Biochemist: What surface does the binder cover?

Structural biologist: A patch of helix, strands and loops on an SRPBCC domain-containing protein from Actinomycetes. Every structure and binding verdict here is computed, not measured.

Biochemist: The target sequence is: MNDAHAMVTERAMNVTPRQIWSAWTDPDSVAKWWGPAGFRSTVHELDVCSGGHLKITMHGPDGTDYPNVYRFDDIVPYKRIGYTHLGSEEFGLAPSQSVVELIQIDDRRTRVVMEARFVSAEDKRRHIEDFGAIEGSQQLLERLEGQAHSYEAR

The starting 91-residue minibinder is: SEEREREIRVIRELIQILRILENAPDEKRAERAEGLMEIIRDMGGLTPEEEAELLRLVEEVKEAASREEVIARVRAAREFLERAKAERERQ

Co-folded model of the target and the binder:
């Protein structure tokens, strides 16, 4: 599939899918890894199941607050986390869809593939150019790996 | 104990996965239930008797014919796990 509306970020992590899952489903963890480097977050709601929500405020290093609401779509434990960012009128962002796949490489390692799908090539460009989505997504995955190490491998 | 605490964490995780199964699309329920049975067999932390009973309960969720049956059968599985967790917490 060729899709100019998608952005794919991947990282081979030295953690298991269960460790990554634990970091995704613990609000104290999500508060620490959600977002680019230098951000910290307040998690208002985290319900990882189809139709559940992540409601979170990201606090930028300059003091700007970015409230975000995501709805969880398809969820396959240890394998896939799908969600939709519901957009932001304040920041001119349309809704976008993301799928995070956890692909076990071996007993200790996982390839994480995160695909964000935007409503248009222009919306994708805005996310990348105005909000630094490429570097931010890489930093987010690095921070996720850091938190995942805290959890039981099995 | 350390092992008891691990078992409690396993049970808590299984309860959350049951909620994910309950909220899965109807057409994917059988597949998701099979996935959960695989997780139960692989995860450890339950006694053999507890594992067998939980597998039976999840098979009943897989076979549910209506939304009401899904809810009732997930409740039965969740209540079973809550009792197993409570027993370990009393230790």
């Amino acid at each position: 599939m060729n899709d100019a509306h998608a952005m794919v970020t991947e990282r081979a992590m030295n953690v298991t899918p269960r460790q990554i899952w634990s970091a995704w489903t613990d609000p104290d963890s999500v508060a620490k890894w959600w977002g680019p480097a230098g951000f910290r977050s307040t998690v208002h709601e985290l319900d990882v199941c189809s139709g559940g929500h992540l409601k979170i405020t990201m606090h930028g290093p300059d003091g700007t607050d970015y409230p975000n609401v995501y709805r969880f779509d398809d969820i396959v434990p240890y394998k896939r986390i799908g969600y939709t960012h519901l957009g932001s009128e304040e920041f001119g962002l349309a809704p976008s869809q993301s799928v995070v796949e956890l692909i076990q490489i071996d007993d200790r390692r996982t390839r994480v593939v995160m695909e964000a799908r935007f409503v248009s090539a222009e919306d994708k460009r805005r996310h990348i150019e105005d909000f630094g989505a490429i570097e931010g997504s890489q930093q987010l995955l690095e921070r996720l790996e850091g938190q995942a190490h805290s959890y039981e491998a099995r | 104990s350390e092992e008891r605490e691990r078992e409690i964490r396993v049970i808590r995780e299984l309860i959350q996965i049951l909620r994910i199964l309950e909220n899965a699309p109807d057409e994917k329920r059988a597949e998701r239930a099979e996935g959960l049975m695989e997780i139960i067999r692989d995860m450890g932390g339950l006694t053999p008797e507890e594992e067998a009973e939980l597998l039976r309960l999840v098979e009943e969720v897989k076979e549910a014919a209506s939304r009401e049956e899904v809810i009732a059968r997930v409740r039965a599985a969740r209540e079973f796990l809550e009792r197993a967790k409570a027993e370990r917490e009393r230790q």

In binder helix 1, Ile20 nestles against target Trp21, Cys49, Ile75 and Pro77. Any binding penalty from I20V?

Structural biologist: None predicted, and no bonus either, so Ile20 stays. Valine reaches the same residues, suggesting a smaller hydrophobe suffices.

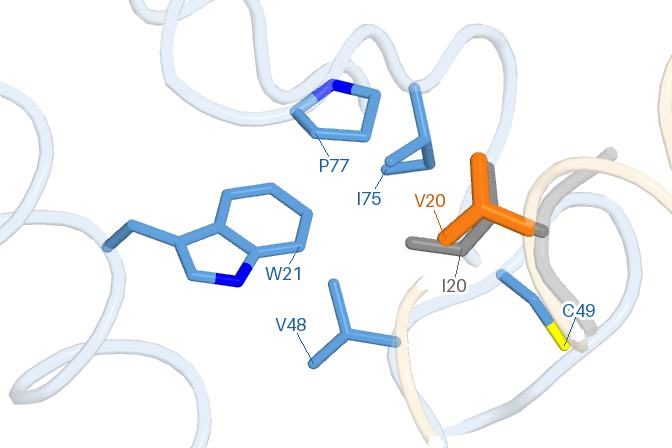
I20V, with the old side chain gray, the new one orange, and target Trp21, Cys49, Ile75 and Pro77 blue. The close-ups each come from a single predicted structure, whose polar contacts are dashed; the discussion ignores those that don't recur across predictions.

Biochemist: Binder Asn23 touches target Cys49, and Asp42, in helix 2, makes a backbone hydrogen bond with target Arg154. Would the N23V, D42A mutant bind better or worse?

Structural biologist: Far worse, by prediction. No reliable pose emerges, and neither mutation can be singled out.

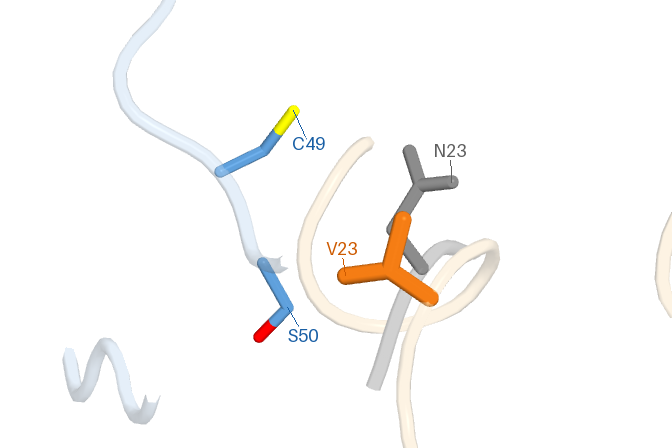
N23V overlaid on the earlier pose, near target Cys49 and Ser50.

Biochemist: In helix 1, Arg9 forms a salt bridge with target Glu152, and Gln16 grazes target Val48. R9Y with Q16Y: keep or toss?

Structural biologist: Toss; predicted binding worsens sharply. Placement becomes uncertain, perhaps through the lost charge pair or the added bulk.

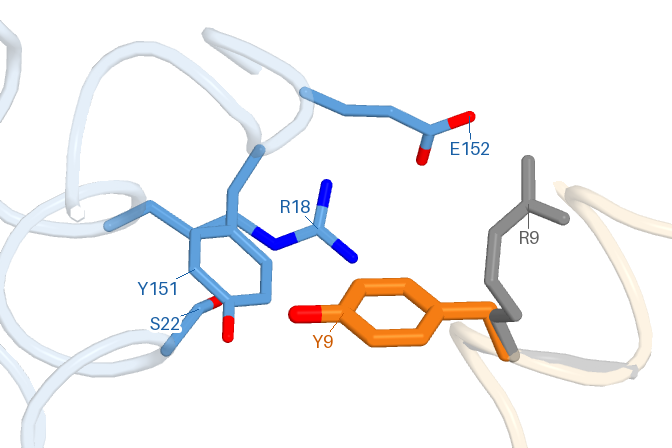
R9Y overlaid on the earlier pose, near target Arg18 and Glu152.

Biochemist: Any penalty from Q16I alone, at that position skirting target Val48?

Structural biologist: Yes, a predicted penalty. Isoleucine rests on target Thr25, while binder Ile17 loses target Tyr78, so it may disturb neighboring packing.

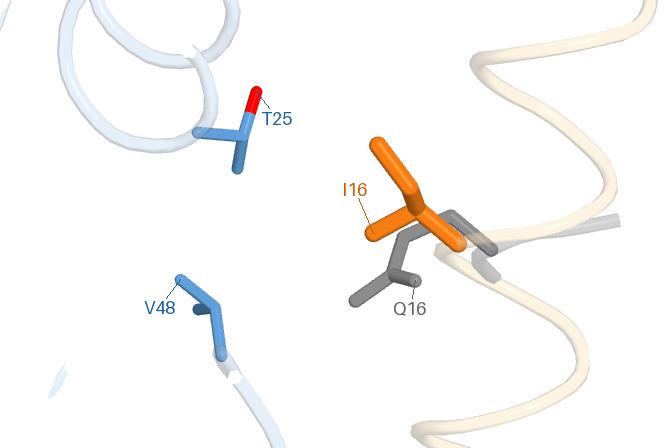
Q16I with target Thr25 and Val48.

Biochemist: Binder Val10 brushes target Arg18, Asp42 bonds to target Arg154, and Glu82, in helix 4, has no steady partner. Better or worse with V10I, D42A and E82K?

Structural biologist: Much worse in the model, with no dependable pose. D42A recurs, which is suggestive but not proof.

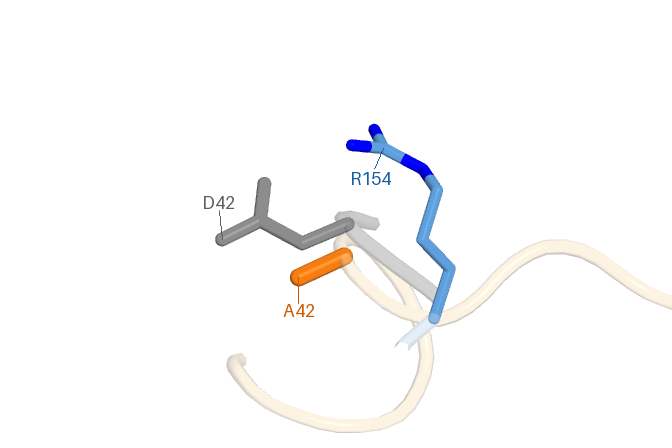
D42A with target Arg154.

Biochemist: Binder Arg6 skims target Glu152, while Asn23 and Asp42 meet target Cys49 and Arg154. R6K, N23R and D42V: keep or toss?

Structural biologist: Toss; computed binding falls steeply. There is no trustworthy pose to inspect, though Asp42 is again missing.

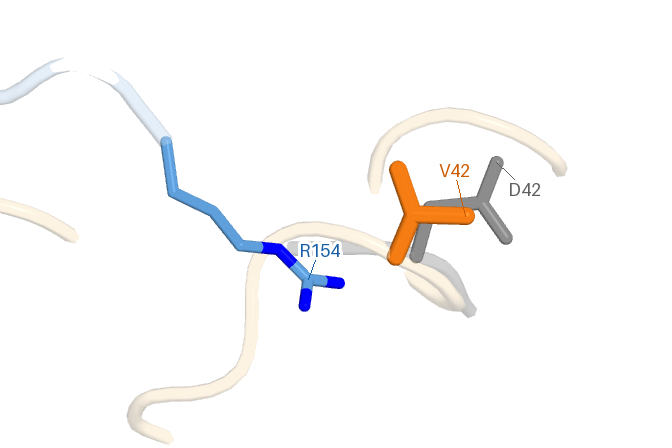
D42V overlaid on the earlier pose, near target Arg154.

Biochemist: Ile15, in helix 1, has no steady target contact. Any penalty from I15L?

Structural biologist: None; it's a predicted bonus, and this becomes the best design so far. Leucine makes no steady contact either, so the contacts don't explain the gain.

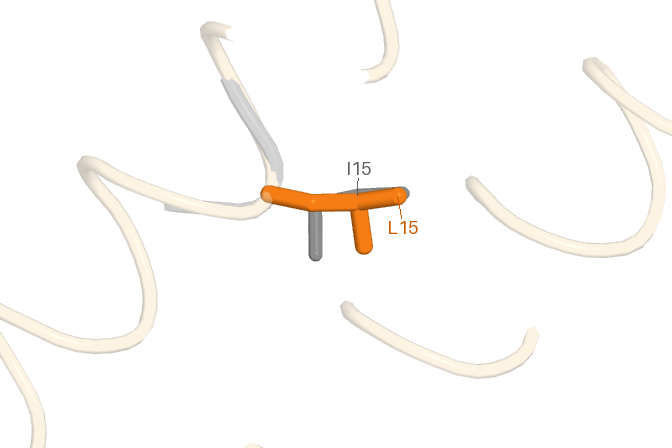
I15L, with no target residue close enough to draw.

Biochemist: Binder Asp42 now only grazes target Arg154. Would D42A alone bind better or worse than the best design so far?

Structural biologist: Far worse, the prediction says. Alanine has no steady contact, and binder Arg6 sits near the equally positive target Arg154. Aspartate may balance local charge, since its slight contact hardly explains the loss.

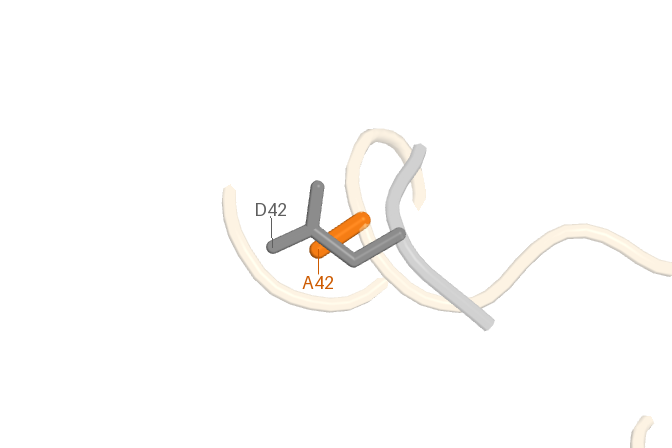
D42A, with no target residue within drawing range.

Biochemist: Binder Arg6 skims target Glu152, and Ile17 lies against target Pro77 and Tyr78. Arg32, in helix 2, pairs with target Asp74 and hydrogen-bonds to target Ile75's backbone. R6V, I17M and R32M: keep or toss?

Structural biologist: Toss; expected binding worsens. Val6 and Met17 preserve their contacts, but Met32 loses both polar links, a plausible though unisolated cause.

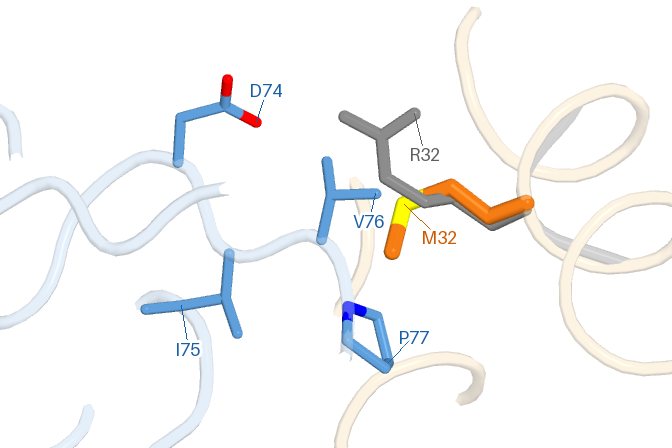
R32M with target Asp74, Ile75, Val76 and Pro77.

Biochemist: Lys28, in helix 2, also bridges to target Asp74. Does K28N cost anything?

Structural biologist: No predicted cost, and no gain, so Lys28 stays. Asparagine scarcely reaches Asp74, suggesting this salt bridge is dispensable.

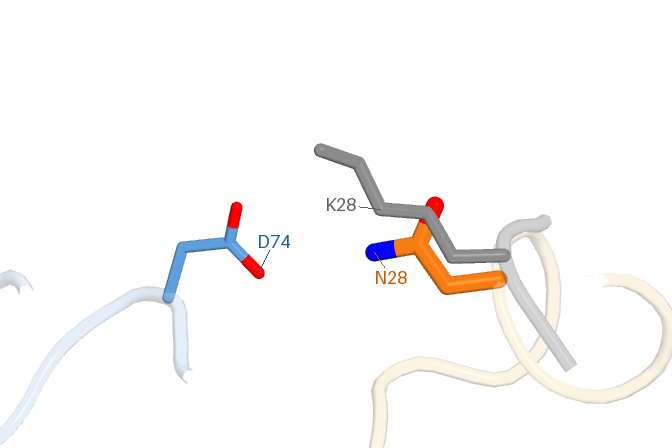
K28N with target Asp74.

Biochemist: Binder Arg6 lies lightly against target Glu152, and Ile39, in helix 2, leans on target Tyr78. Better or worse with R6E and I39F?

Structural biologist: Predicted binding is far worse. Glu6 pairs with target Arg154 but approaches negative Glu152, and binder Arg9 nears Arg154. Phe39 adds target Arg18, while binder Ile20 loses target Trp21. Repulsion or displaced packing could be responsible.

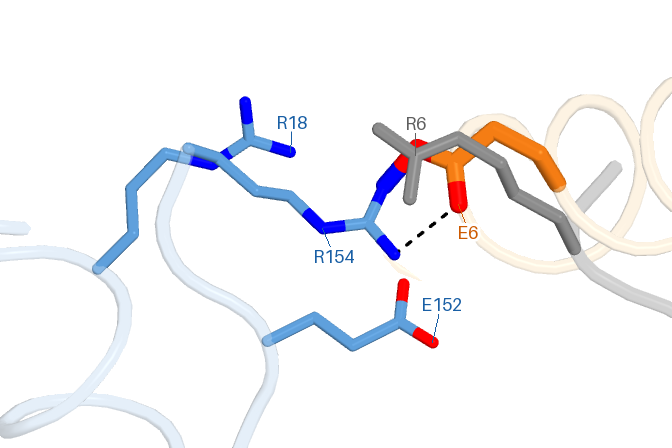
R6E with target Arg18, Glu152 and Arg154.

Biochemist: R6M and I20S replace that light touch on target Glu152 and the packing around target Trp21. Keep or toss?

Structural biologist: Toss; modelled binding drops heavily, leaving no convincing pose. Small, polar serine probably suits that hydrophobic patch poorly, although Met6 may contribute.

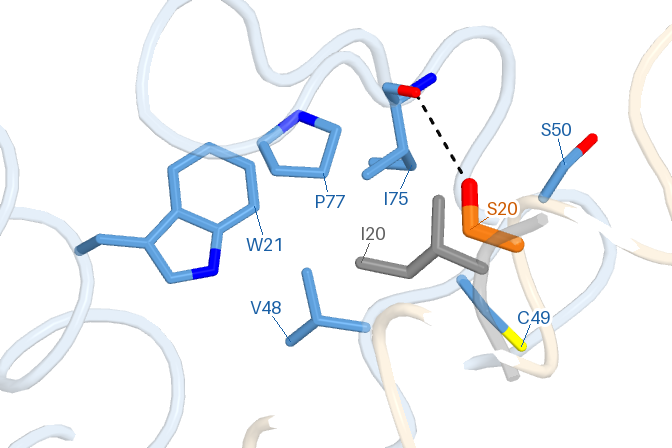
I20S with target Trp21, Cys49, Ile75 and Pro77.

Biochemist: Binder Arg9 pairs with target Glu152, loop residue Pro25 brushes target Ser50, and Arg32 holds target Asp74 and Ile75. Any penalty from R9W, P25A and R32K?

Structural biologist: Yes, a large predicted one, with placement unresolved. Both mutants with an aromatic replacing Arg9 fare badly, but neither isolates it.

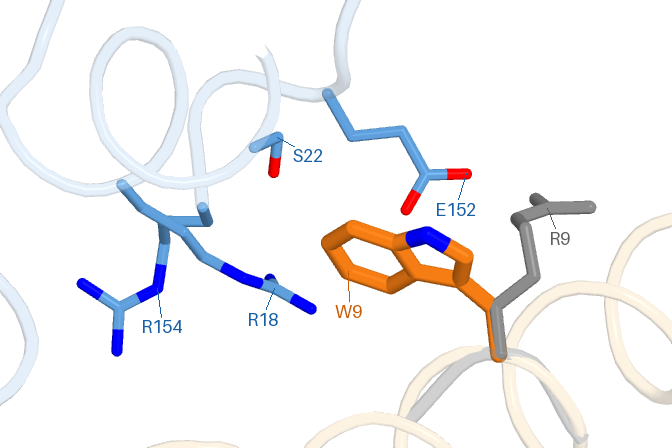
R9W overlaid on the earlier pose, near target Arg18, Glu152 and Arg154.

Biochemist: Binder Ile20 covers the patch around target Trp21, and Arg32 still holds target Asp74 and Ile75. Better or worse with I20V and R32N?

Structural biologist: Better, by prediction; both carry forward. Val20 lets go of target Cys49, and Asn32 keeps the Ile75 backbone bond without the salt bridge. Binder Gln16 gains packing against Trp21 and a hydrogen bond to target Thr25. The shorter side chains may let the helices settle differently.

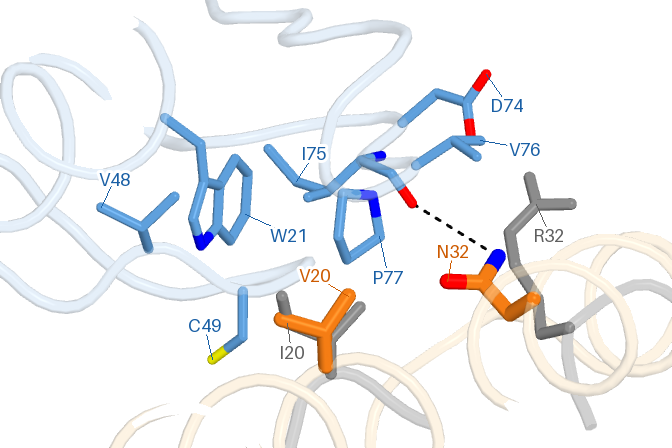
I20V and R32N with target Trp21, Cys49, Asp74, Ile75 and Pro77.

Biochemist: Arg19, in helix 1, forms a salt bridge with target Asp47. R19F: keep or toss?

Structural biologist: Toss; predicted binding is much weaker. Phenylalanine settles on target Cys49, binder Gln16 loses target Thr25, and binder Glu31 approaches negative target Asp74. The new packing apparently cannot replace the charge pair.

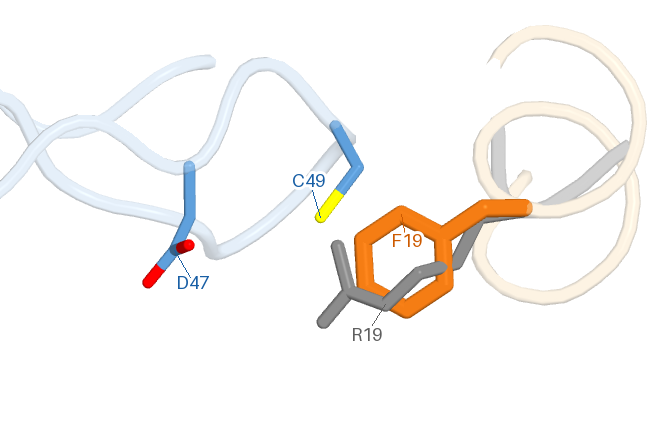
R19F with target Asp47 and Cys49.

Biochemist: Binder Asn23 touches target Cys49, Lys28 pairs with target Asp74 near target Arg80, and Met43 rests on target Arg18. Any penalty from N23K, K28L and M43L?

Structural biologist: None; it's a computed bonus, and all three join the best design so far. Each keeps its packing partner. Neutral Leu28 gives up the salt bridge but may relieve repulsion from Arg80, though the credit cannot be divided.

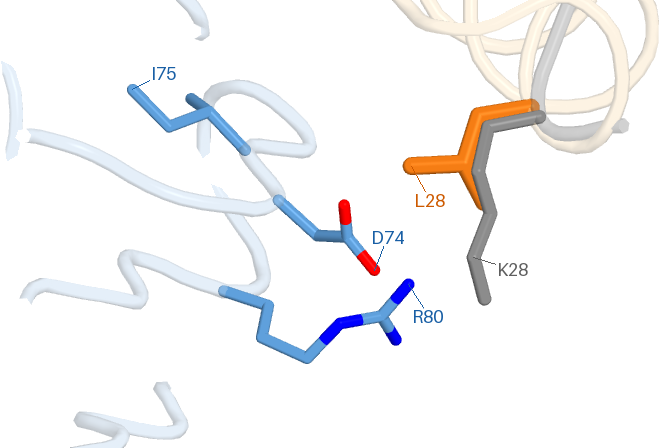
K28L with target Asp74, Ile75 and Arg80.

Biochemist: Binder Arg6 still just reaches target Glu152. Would R6L bind better or worse?

Structural biologist: Neither; predicted binding is about the same, so Arg6 stays. Leucine also grazes Glu152, and binder Asp42 gains a salt bridge with target Arg154, without evident benefit.

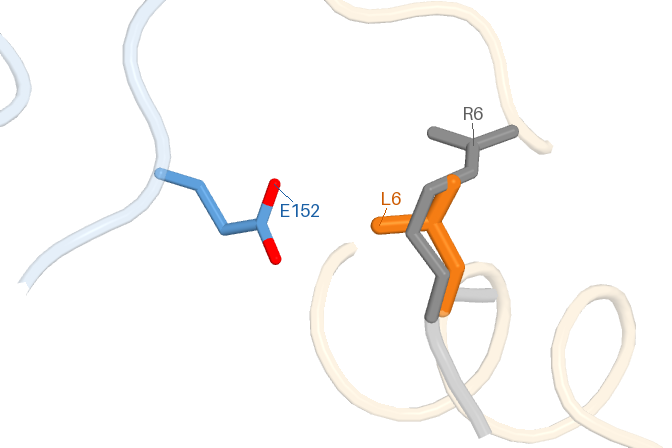
R6L with target Glu152.

Biochemist: Glu13, in helix 1, pairs with target Arg18 and hydrogen-bonds to target Tyr78. E13Y: keep or toss?

Structural biologist: Toss; modelled binding worsens. Tyrosine keeps that hydrogen bond and lies against target Trp21 and Tyr78, but the salt bridge disappears and binder Ile17 loses Tyr78. Those losses probably outweigh the aromatic packing.

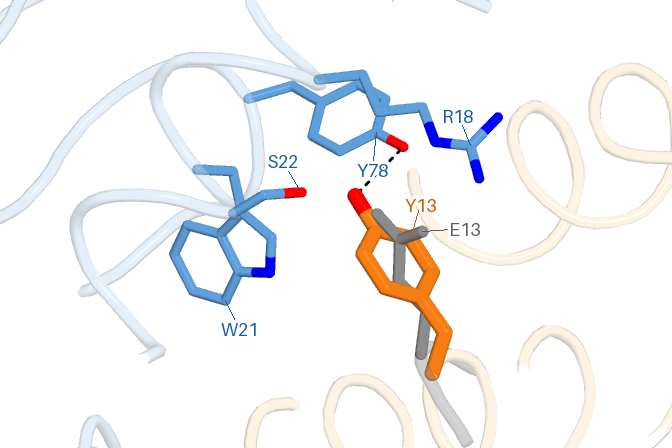
E13Y with target Arg18, Trp21 and Tyr78.

Biochemist: Which design is best overall?

Structural biologist: The one carrying I15L, I20V, N23K, K28L, R32N and M43L, predicted to bind far better than the start, with a confidently modelled interface: SEEREREIRVIRELLQILRVLEKAPDELRAENAEGLMEIIRDLGGLTPEEEAELLRLVEEVKEAASREEVIARVRAAREFLERAKAERERQ

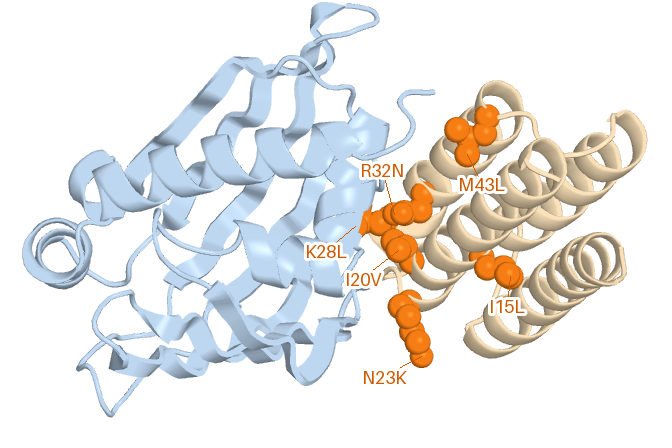
The whole final complex, with the target pale blue, the binder pale orange, and side chains that differ from the start as orange spheres.

Biochemist: So what does this target want from a binder?

Structural biologist: The predictions favor a hydrophobic center of modest side chains: binder Ile17, Val20 and Ile39 over target Trp21, Ile75, Pro77 and Tyr78. Beside it, they favor amides that hydrogen-bond, Gln16 to target Trp21 and Asn32 to target Ile75's backbone.

Around that center they favor complementary charges: binder Arg19 for target Asp47, Glu13 for target Arg18 and, less certainly, Arg9 for target Glu152. Binder Glu31 and Glu38 pair with target Arg80 and Lys79, but no mutant tests them. Binder Asp42 and Leu15 are favored despite little direct contact, and Lys23, Leu28 and Leu43 as a group; position 28 needs no charge.

The predictions disfavor removing binder Asp42, trading the salt bridges at 13 or 19 for aromatic packing, and isoleucine at 16. Serine at 20 and aromatics at 9 also look risky, though only combined mutants say so.